Antibody Fv design against Vibrio vulnificus VV2750

A cysteine on a strand, with helices and acidic loops nearby, marked the site on the target, the UPF0231 protein VV2750 from Vibrio vulnificus. The binder was an antibody Fv of 231 residues. All structures and binding effects here were inferred by computation, not observed.

Target sequence: MDYEFKKNILDGHYYCHCSMDHEIVGRWVQEEIGKESTKIAQVLALIVAARSNPTEELCLNGTEISLMICGDEVTVQDNALLHSYELEAESEFELYDCESVACCGLEDFEQLIQQWQLFVRR

Starting Fv: VH: EVQLVQSGAEVKKPGSSVKVSCKASGGDFIFYIYSWVRQAPGQGLEWMGGIFPYLGTPNYAQKFQGRVTITADESTSTAYMELSSLRSEDTAVYYCARQFFAAISDVSWGQGTLVTVSS VL: NFMLTQPHSVSESPGKTVTISCTRSSGKIKSGYLYWYQQRPGSAPTTVIYRHNKRPSGVPDRFSGSIDSSSNSASLTISGLKTEDEADYYCQSSGDSITDWVFGGGTKLTVL

In silico complex, binder last:
């Protein structure tokens, strides 16, 4: 997963653009986490907890996009797809697109979050 | 098994303070959110505030802002709630509850602590 | 902040089905996980539904939970009502902070 960070000087907003197949991860970082230090700390705490509890399914709800970590796999999902998954229809998720769900490794995800933290603190 | 054990019942005079303890066993203490909820006689459940010890900063319901202090002591695996300037309306059962901060598991409840405020 | 609204009371006969609603005033019902607690007189609350529709171990399968995005509400459904189900029931959701909780006003269930 490749990514690029940008601060728009005119509006002061921070953007995170992830490579193809991970676009929702970039949307999640910029829209759900942003530059809020407490939200970044919560995500880093979740990563620590996931390593200590590798069989547990750990979730962090967003307003529109949510994060799940189980073992060393990270899933970022649009909440519309997440609620369908939680209610019953798991087999229907095989027809998803990368704008509504993406998966990545925990180590790559941790690196993304740490680099985002450094970027927004500048 | 997760267990929350609260301190015993207390009788207090108006204007004084009370500090209720909630000792946790099981799990890694700092990764749980400890919530304080009270229930006056015949009334519903009322959230007072909570703390996530990993981050250390408590949040309080607006109604209790300025009167409530919520703390956590990792060394003893104990959360505390202190309510000051007590009034007769603060007579209630005070509950602690805990939930893993990632919110995919059950909520565990303490047994409750009756606080009676009377002259 | 938002409010969760429940009916004050509901009643039904043994063996029948009852549904208790929990309506969110602002923001989306899906923004946090919904919990349902049962409380009998003189006892601490106990969880009967977590994560919208999951049952803790020991909770009978006649308890079920659901979410309805169109009405911005959650529901607790109890089928095959027994007299032991007579209790107060509270819904609860997280707020914007991970530490913030919002309770519904509670519903007294009477089993006639």
């Amino acid at each position: 997963m490749d990514y690029e960070f940008k601060k728009n000087i005119l509006d002061g907003h921070y953007y995170c653009h992830c490579s193809m197949d991970h676009e929702i991860v970039g949307r999640w970082v910029q829209e759900e986490i942003g530059k809020e230090s407490t939200k970044i700390a919560q995500v880093l705490a979740l990563i620590v907890a996931a390593r200590s509890n590798p069989t547990e399914e750990l979730c962090l709800n967003g307003t529109e996009i949510s994060l799940m970590i189980c073992g060393d796999e990270v899933t970022v999902q649009d909440n519309a797809l997440l609620h369908s998954y939680e209610l019953e229809a798991e087999s229907e998720f095989e027809l998803y697109d990368c704008e509504s769900v993406a998966c990545c490794g925990l180590e790559d995800f941790e690196q993304l979050i740490q680099q985002w933290q450094l970027f927004v603190r500048r | 098994e997760v267990q929350l054990v609260q301190s015993g019942a207390e009788v207090k005079k108006p204007g004084s303070s009370v500090k209720v303890s909630c000792k946790a066993s099981g799990g890694d203490f700092i990764f749980y959110i400890y919530s304080w909820v009270r229930q006056a006689p015949g009334q519903g459940l009322e959230w007072m505030g909570g703390i996530f010890p990993y981050l250390g900063t408590p949040n309080y319901a607006q109604k209790f802002q300025g009167r409530v202090t919520i703390t956590a002591d990792e060394s003893t695996s104990t959360a505390y709630m202190e309510l000051s300037s007590l009034r007769s309306e603060d007579t209630a059962v005070y509950y602690c509850a805990r939930q893993f901060f990632a919110a995919i598991s059950d909520v565990s409840w303490g047994q409750g602590t009756l606080v009676t405020v009377s002259s | 902040n938002f409010m969760l609204t429940q009916p004050h009371s509901v009643s039904e006969s043994p063996g029948k089905t009852v549904t208790i609603s929990c309506t969110r005033s602002s923001g989306k019902i899906k923004s946090g996980y919904l919990y349902w607690y049962q409380q009998r007189p003189g006892s601490a609350p106990t969880t009967v539904i977590y994560r919208h529709n999951k049952r803790p171990s020991g909770v009978p399968d006649r308890f079920s939970g659901s979410i309805d995005s169109s009405s911005n509400s959650a529901s607790l459904t109890i089928s095959g009502l027994k007299t032991e189900d007579e209790a107060d029931y509270y819904c609860q959701s997280s707020g914007d902070s991970i530490t913030d909780w919002v309770f519904g006003g509670g519903t007294k269930l009477t089993v006639l």

Numbering ran sequentially along each chain and followed no antibody scheme. Each mutant was made from, and compared with, the best design so far, called the baseline.

The first mutant had three light-chain changes: K to S at position 28, Y to F at position 33 and I to V at position 98. K28 had no steady partner, Y33 in CDR-L1 touched target N61, and I98 in CDR-L3 touched target Q42. The modeled complex suggested unchanged binding. The pose shifted, with light-chain F33 still against target N61 and light-chain V98 only grazing target Q42.

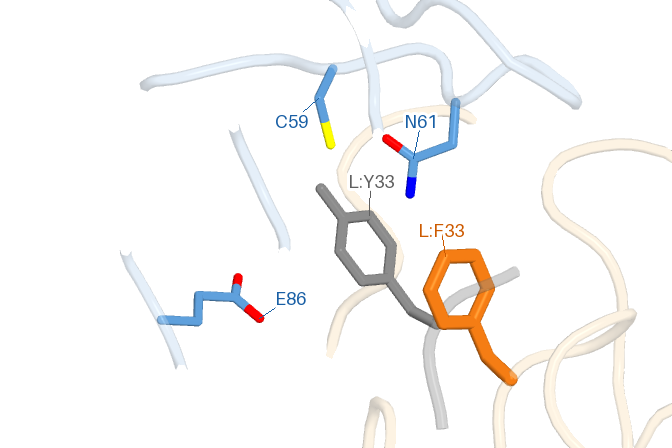
Light-chain Y to F at position 33, with the old side chain gray, the new one orange and target C59, N61 and E86 blue. In every panel, a dashed line is a polar contact in that particular model; some don't hold up in repeat predictions, and the text doesn't count them.

The next mutant paired light-chain Y to F at position 33, beside target N61, with light-chain D to G at position 96, which had no steady contact. This brought no shift in predicted binding. Light-chain F33 met target C59 as well as N61, suggesting that the tyrosine hydroxyl was dispensable.

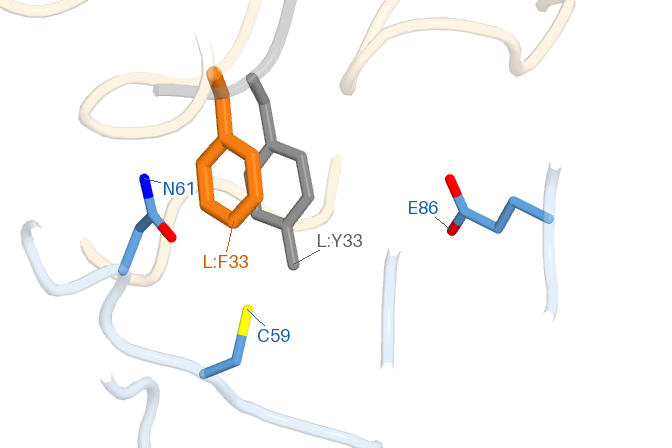
Light-chain Y to F at position 33, with target C59, N61 and E86.

The light chain was then changed by S to L at position 31, which had no steady partner, and I to N at position 98, which rested on target Q42. No net effect on binding was predicted. In a shifted pose, light-chain L31 reached target H83 while light-chain N98 lost its contact, so gain and loss may have canceled.

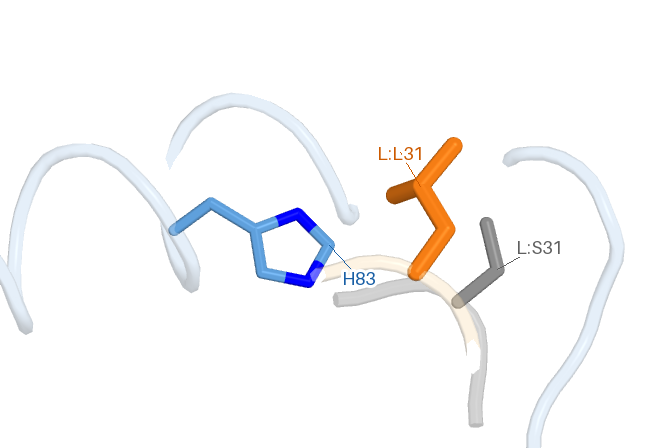
Light-chain S to L at position 31 near target H83, with the old binder laid onto the new pose.

Another mutant combined light-chain K to L at position 30 and I to V at position 98. The lysine had lain against target H83 and hydrogen-bonded to it through its own backbone, and the isoleucine had touched target Q42. The mutant was expected to attach with equal firmness. Both new side chains kept those neighbors, although the hydrogen bond was lost.

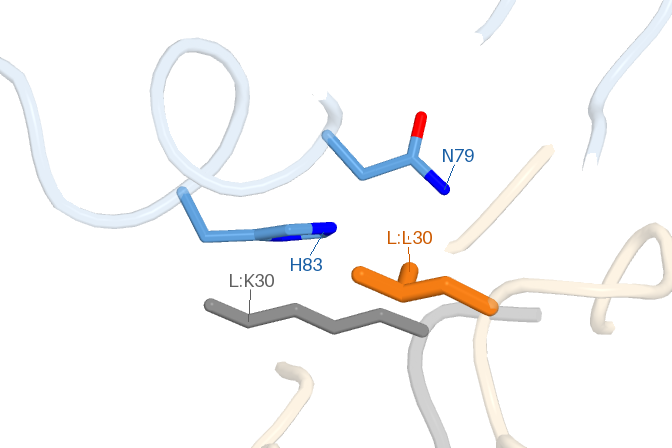
Light-chain K to L at position 30, with target N79 and H83.

Heavy-chain F to Y at position 101 came with light-chain K to L at position 30 and H to N at position 52. The phenylalanine, in CDR-H3, had sat on target helix residues A45, L46 and A49. The lysine had engaged target H83, which the histidine in CDR-L2 only brushed. The outcome was a large predicted gain in binding, and all three changes entered the baseline.

Heavy-chain Y101 hydrogen-bonded to the backbone of target Q42 while its ring lay against target A45, L46 and L60. Light-chain L30 stayed on target H83, and light-chain N52 had no steady contact. The hydroxyl plausibly anchored the ring in this nonpolar patch, though the mutant did not isolate it.

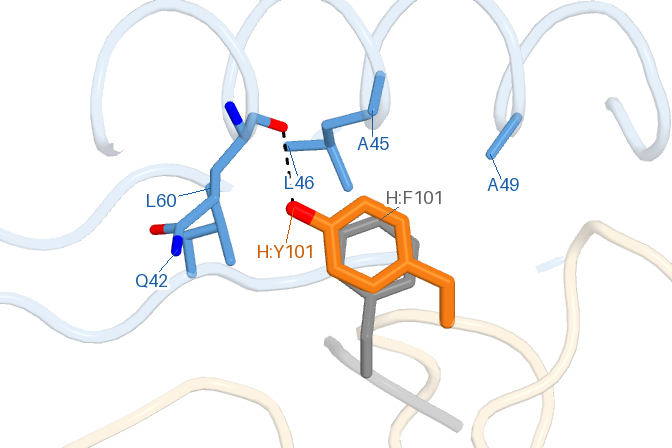
Heavy-chain F to Y at position 101, with target Q42, A45, L46, A49 and L60.

Next came heavy-chain S to T at position 105 and light-chain Y to F at position 33. The serine had hydrogen-bonded to target E56, and the tyrosine now touched target C59. The predicted advantage went to the mutant, which became the baseline. Heavy-chain T105 kept the bond, and light-chain F33 nestled among target C59, N61, L82 and H83. The less polar ring may have fitted better in this background, but earlier mutants carrying it had tied, and the threonine could have contributed.

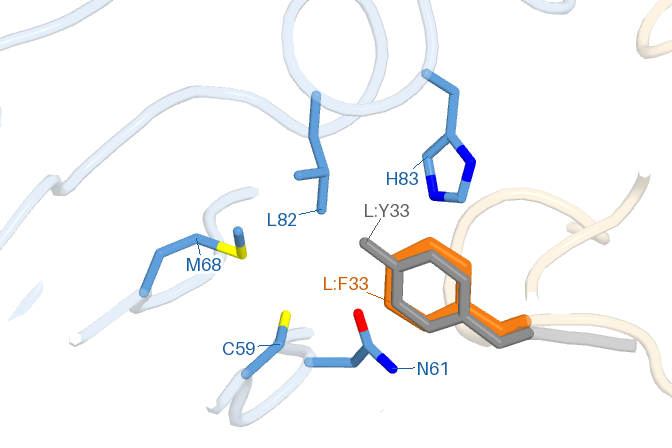
Light-chain Y to F at position 33, with target C59, N61, M68, L82 and H83.

Heavy-chain I to T at position 104, which leaned on target E57, was paired with light-chain S to N at position 94, which lacked a steady partner. The model suggested no change in binding. Light-chain N94 gained a hydrogen bond to target N61, perhaps offset by heavy-chain T104 merely skimming target E56, E57 and C59.

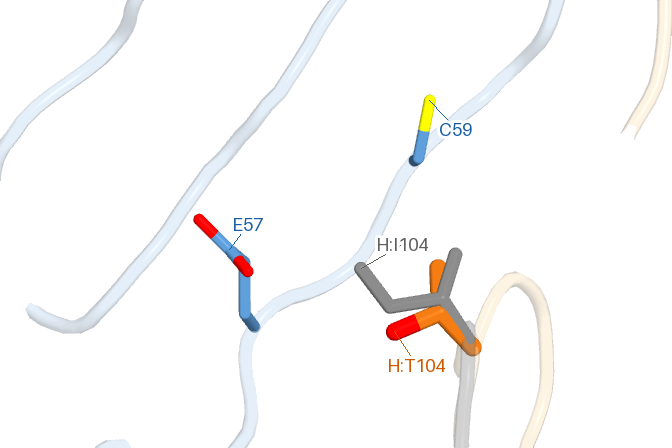
Heavy-chain I to T at position 104, with target E57 and C59.

Two heavy-chain changes followed: Y to N at position 32, which had no steady contact, and A to S at position 103, which touched target E56. Introducing them left predicted binding where it was. Heavy-chain S103 hydrogen-bonded to target E56 as heavy-chain T105 let go of it, apparently an even trade.

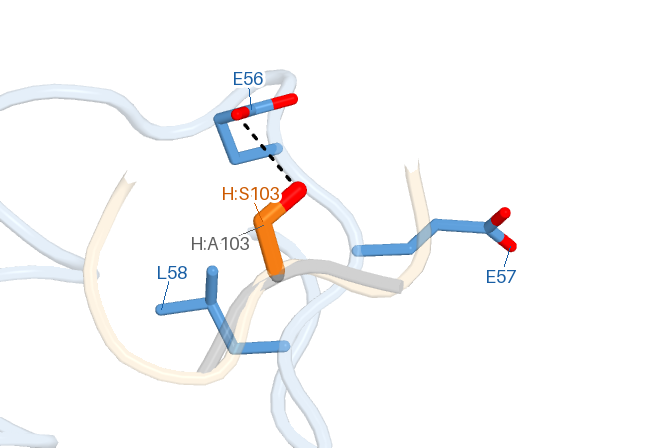
Heavy-chain A to S at position 103, with target E56, E57 and L58.

The binder was next changed by heavy-chain I to P at position 104 and light-chain L to G at position 30, which had contacted target E57 and H83 respectively. Severe impairment of predicted binding followed. The complex could not be placed reliably, so contacts offered no explanation. Proline restricts a backbone and glycine loosens it, and either might have disturbed its loop.

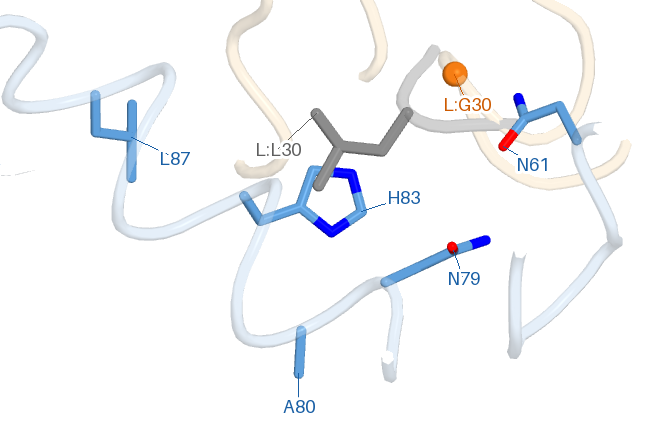
Light-chain L to G at position 30, with target N61, N79, A80, H83 and L87.

Another mutant carried heavy-chain Y to F at position 101, which was bonded to the target Q42 backbone, and heavy-chain A to S at position 103, which touched target E56. It was expected to attach far less firmly. Heavy-chain F101 kept the nonpolar contacts without the bond, the pose shifted, and heavy-chain F31 in CDR-H1 left target V48, A49 and S52. Since the serine had been tolerated before, the missing hydroxyl was the likelier cause.

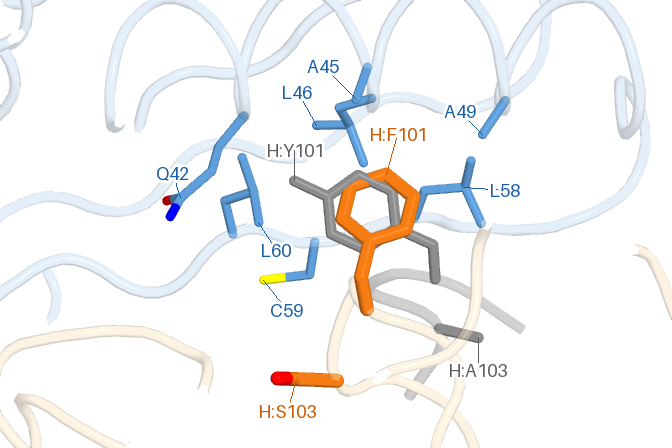
Heavy-chain Y to F at position 101 and A to S at position 103, with target Q42, A45, L46, C59 and L60.

Heavy-chain A to M at position 102 was combined with light-chain I to D at position 98. The alanine had touched target C59 and shared a backbone-to-backbone hydrogen bond with it, while the isoleucine lay on target Q42. The outcome was a large computed loss of binding. Heavy-chain M102 kept the bond and reached target L46 and L60, light-chain D98 hardly met target Q42, and light-chain K28 lost a salt bridge to target E64. Added bulk, a poorly placed charge or both could have been responsible.

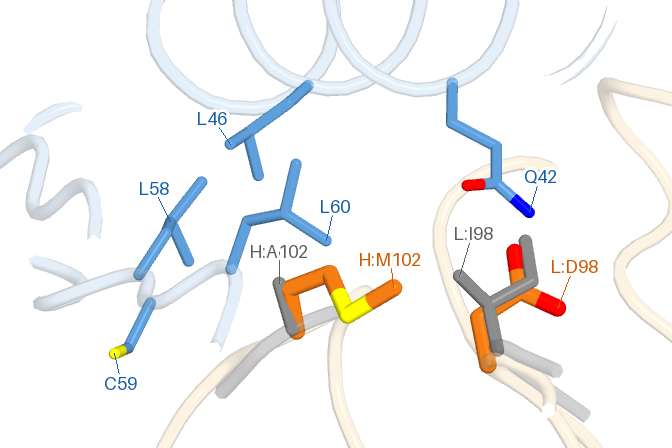
Heavy-chain A to M at position 102 and light-chain I to D at position 98, with target Q42, L46, C59 and L60.

Heavy-chain Y to F at position 101 was then paired with light-chain K to S at position 28, replacing the partners of target Q42 and E64. In predicted binding, the baseline held a large advantage. The hydrogen bond and salt bridge both vanished, the pose moved, and heavy-chain F31 again came off the helix, as might be expected if the tyrosine had held the heavy chain in place.

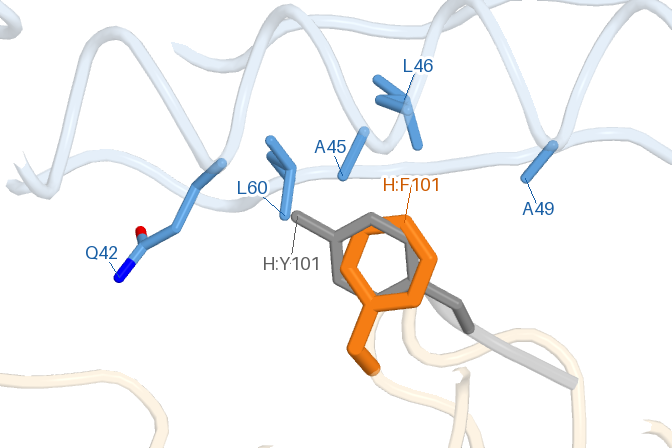
Heavy-chain Y to F at position 101, with target Q42, A45, L46, A49 and L60.

In CDR-L1, light-chain S to T at position 31 accompanied G to T at position 32. The serine had bonded to the target T63 backbone, and the glycine had grazed target N61 and H83. Modeling suggested that binding stayed the same. Light-chain T31 touched target T63 and bonded through its backbone to target N61, while light-chain T32 remained peripheral, so there seemed to be spare room.

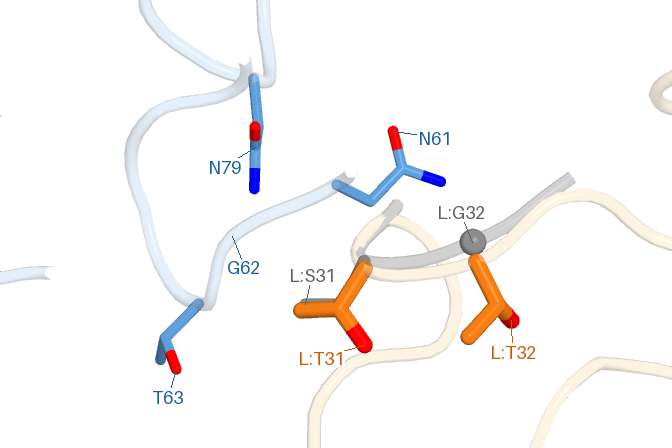
Light-chain S to T at position 31 and G to T at position 32, with target N61, G62, T63 and N79.

Heavy-chain Y to F at position 101 and I to T at position 104 replaced the residues bonded to target Q42 and resting on target E57. Together they produced a steep decline in predicted binding. Heavy-chain T104 met target L58, but the bond to Q42 and the hold of heavy-chain F31 on target V48, A49 and S52 were gone. The threonine had appeared in a tie, which again implicated the phenylalanine.

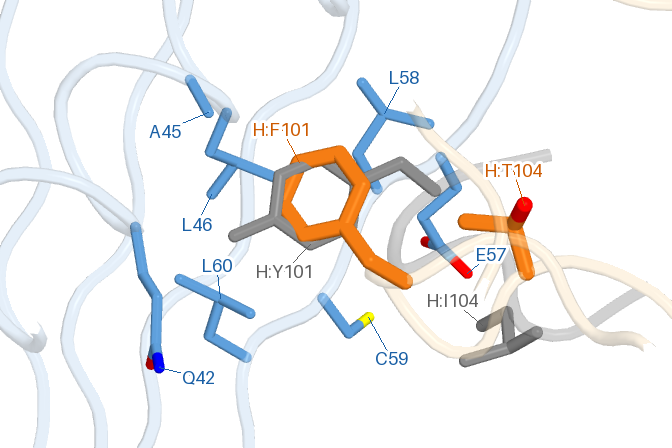
Heavy-chain Y to F at position 101 and I to T at position 104, with target Q42, A45, L46, E57 and L58.

The baseline was also changed by heavy-chain Y to F at position 101 and light-chain N to H at position 52, which by then hydrogen-bonded to target Q42 and H83 respectively. Strong impairment of binding was predicted. Light-chain H52 preserved its bond, whereas heavy-chain F101 could not, and heavy-chain F31 slipped toward target A45. This pointed once more to the hydroxyl.

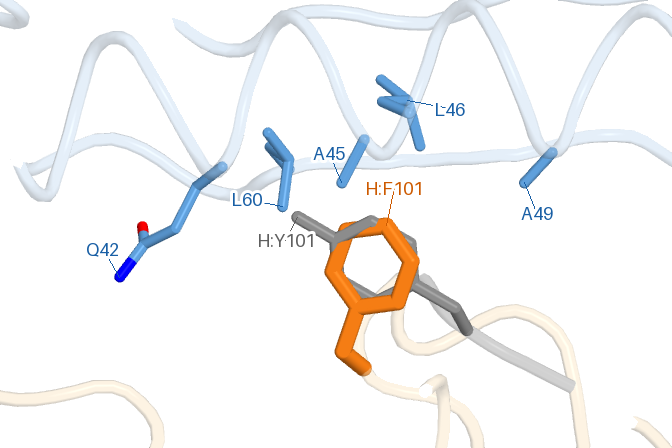
Heavy-chain Y to F at position 101, with target Q42, A45, L46, A49 and L60.

A triple mutant had heavy-chain F to H at position 31, heavy-chain Y to L at position 54 and light-chain L to Q at position 30. The phenylalanine had covered target V48, A49 and S52, the CDR-H2 tyrosine target A45 and V48, and the leucine target H83. The mutant was expected to attach much less firmly. No trustworthy pose emerged, so weakened nonpolar packing was only a possible reason.

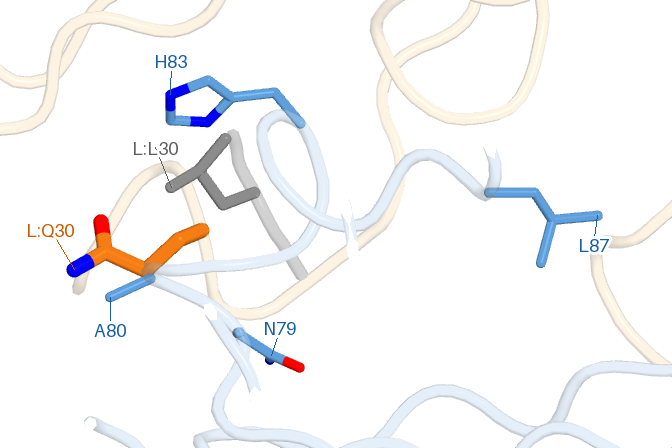
Light-chain L to Q at position 30, with target N79, A80, H83 and L87.

Heavy-chain A to G at position 102, the backbone partner of target C59, came with light-chain S to D at position 94, which had no steady contact. The outcome was a slight predicted gain in binding, and both changes joined the baseline. Heavy-chain G102 kept the backbone bond, and light-chain D94 hydrogen-bonded to target N61. Glycine may have eased the fit against the strand, or the new bond may have helped, although asparagine had bonded there in a mutant that tied.

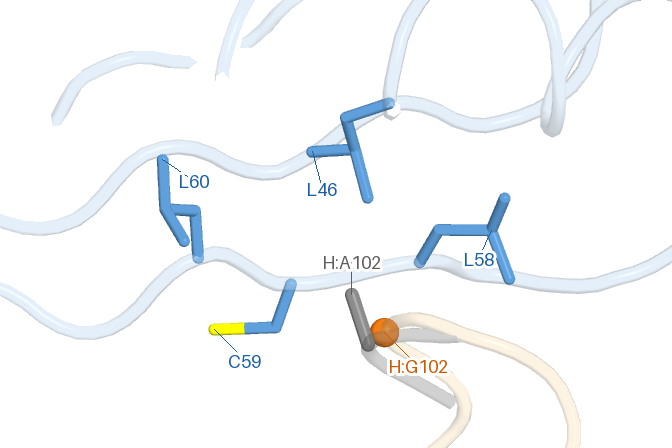
Heavy-chain A to G at position 102, with target L46, L58, C59 and L60.

Light-chain K to R at position 28, which formed a salt bridge with target E64, was tried with light-chain K to H at position 54, which had no steady partner. Against the baseline, predicted binding was a tie. Light-chain R28 lost the bridge while light-chain H54 reached target Y85, possibly in compensation.

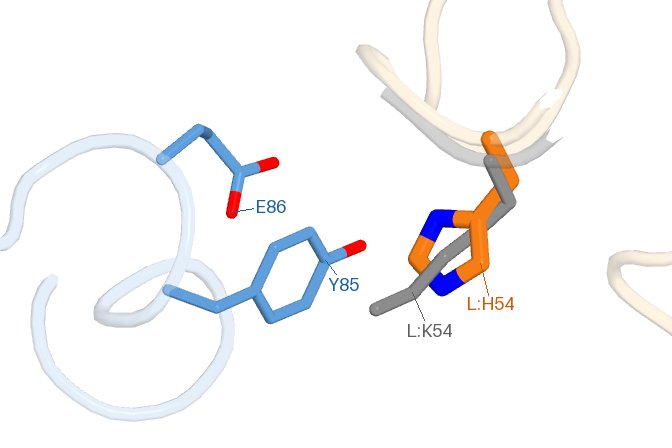
Light-chain K to H at position 54, with target Y85 and E86.

The best design thus carried heavy-chain Y101, G102 and T105 with light-chain L30, F33, N52 and D94. It was predicted to bind far better than the start, and its interface was modeled with confidence.

Final Fv: VH: EVQLVQSGAEVKKPGSSVKVSCKASGGDFIFYIYSWVRQAPGQGLEWMGGIFPYLGTPNYAQKFQGRVTITADESTSTAYMELSSLRSEDTAVYYCARQFYGAITDVSWGQGTLVTVSS VL: NFMLTQPHSVSESPGKTVTISCTRSSGKILSGFLYWYQQRPGSAPTTVIYRNNKRPSGVPDRFSGSIDSSSNSASLTISGLKTEDEADYYCQSDGDSITDWVFGGGTKLTVL

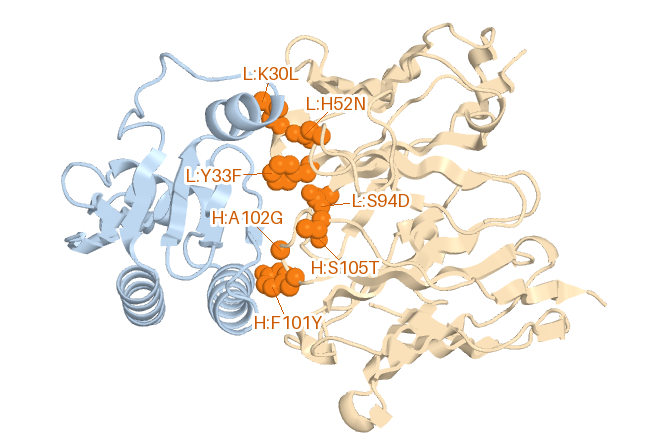
The whole final complex, with the target pale blue, the binder pale orange and side chains that differ from the start as orange spheres.

The predictions most clearly favored tyrosine at heavy-chain position 101, with its ring on target A45 and L46 and its hydroxyl bonded to the target Q42 backbone. Around it, the favored designs kept aromatic or nonpolar heavy-chain F31, Y54, L55 and F100 along the same helix. They also had a small residue at heavy-chain position 102, paired backbone to backbone with target C59.

On the light chain, the favored arrangement put L30 and F33 against target H83, a hydrogen-bonding side chain at position 94 beside target N61, and isoleucine at position 98 on target Q42. None of these was tested alone, and light-chain positions 28, 31, 32 and 54 appeared tolerant.

The predictions argued most consistently against phenylalanine at heavy-chain position 101. With less certain blame, they also disfavored heavy-chain H31, L54, M102 and P104 and light-chain G30, Q30 and D98. Extra contacts at the rim generally brought no predicted gain, and new contacts never made up for losing the hydrogen bond to the target helix backbone.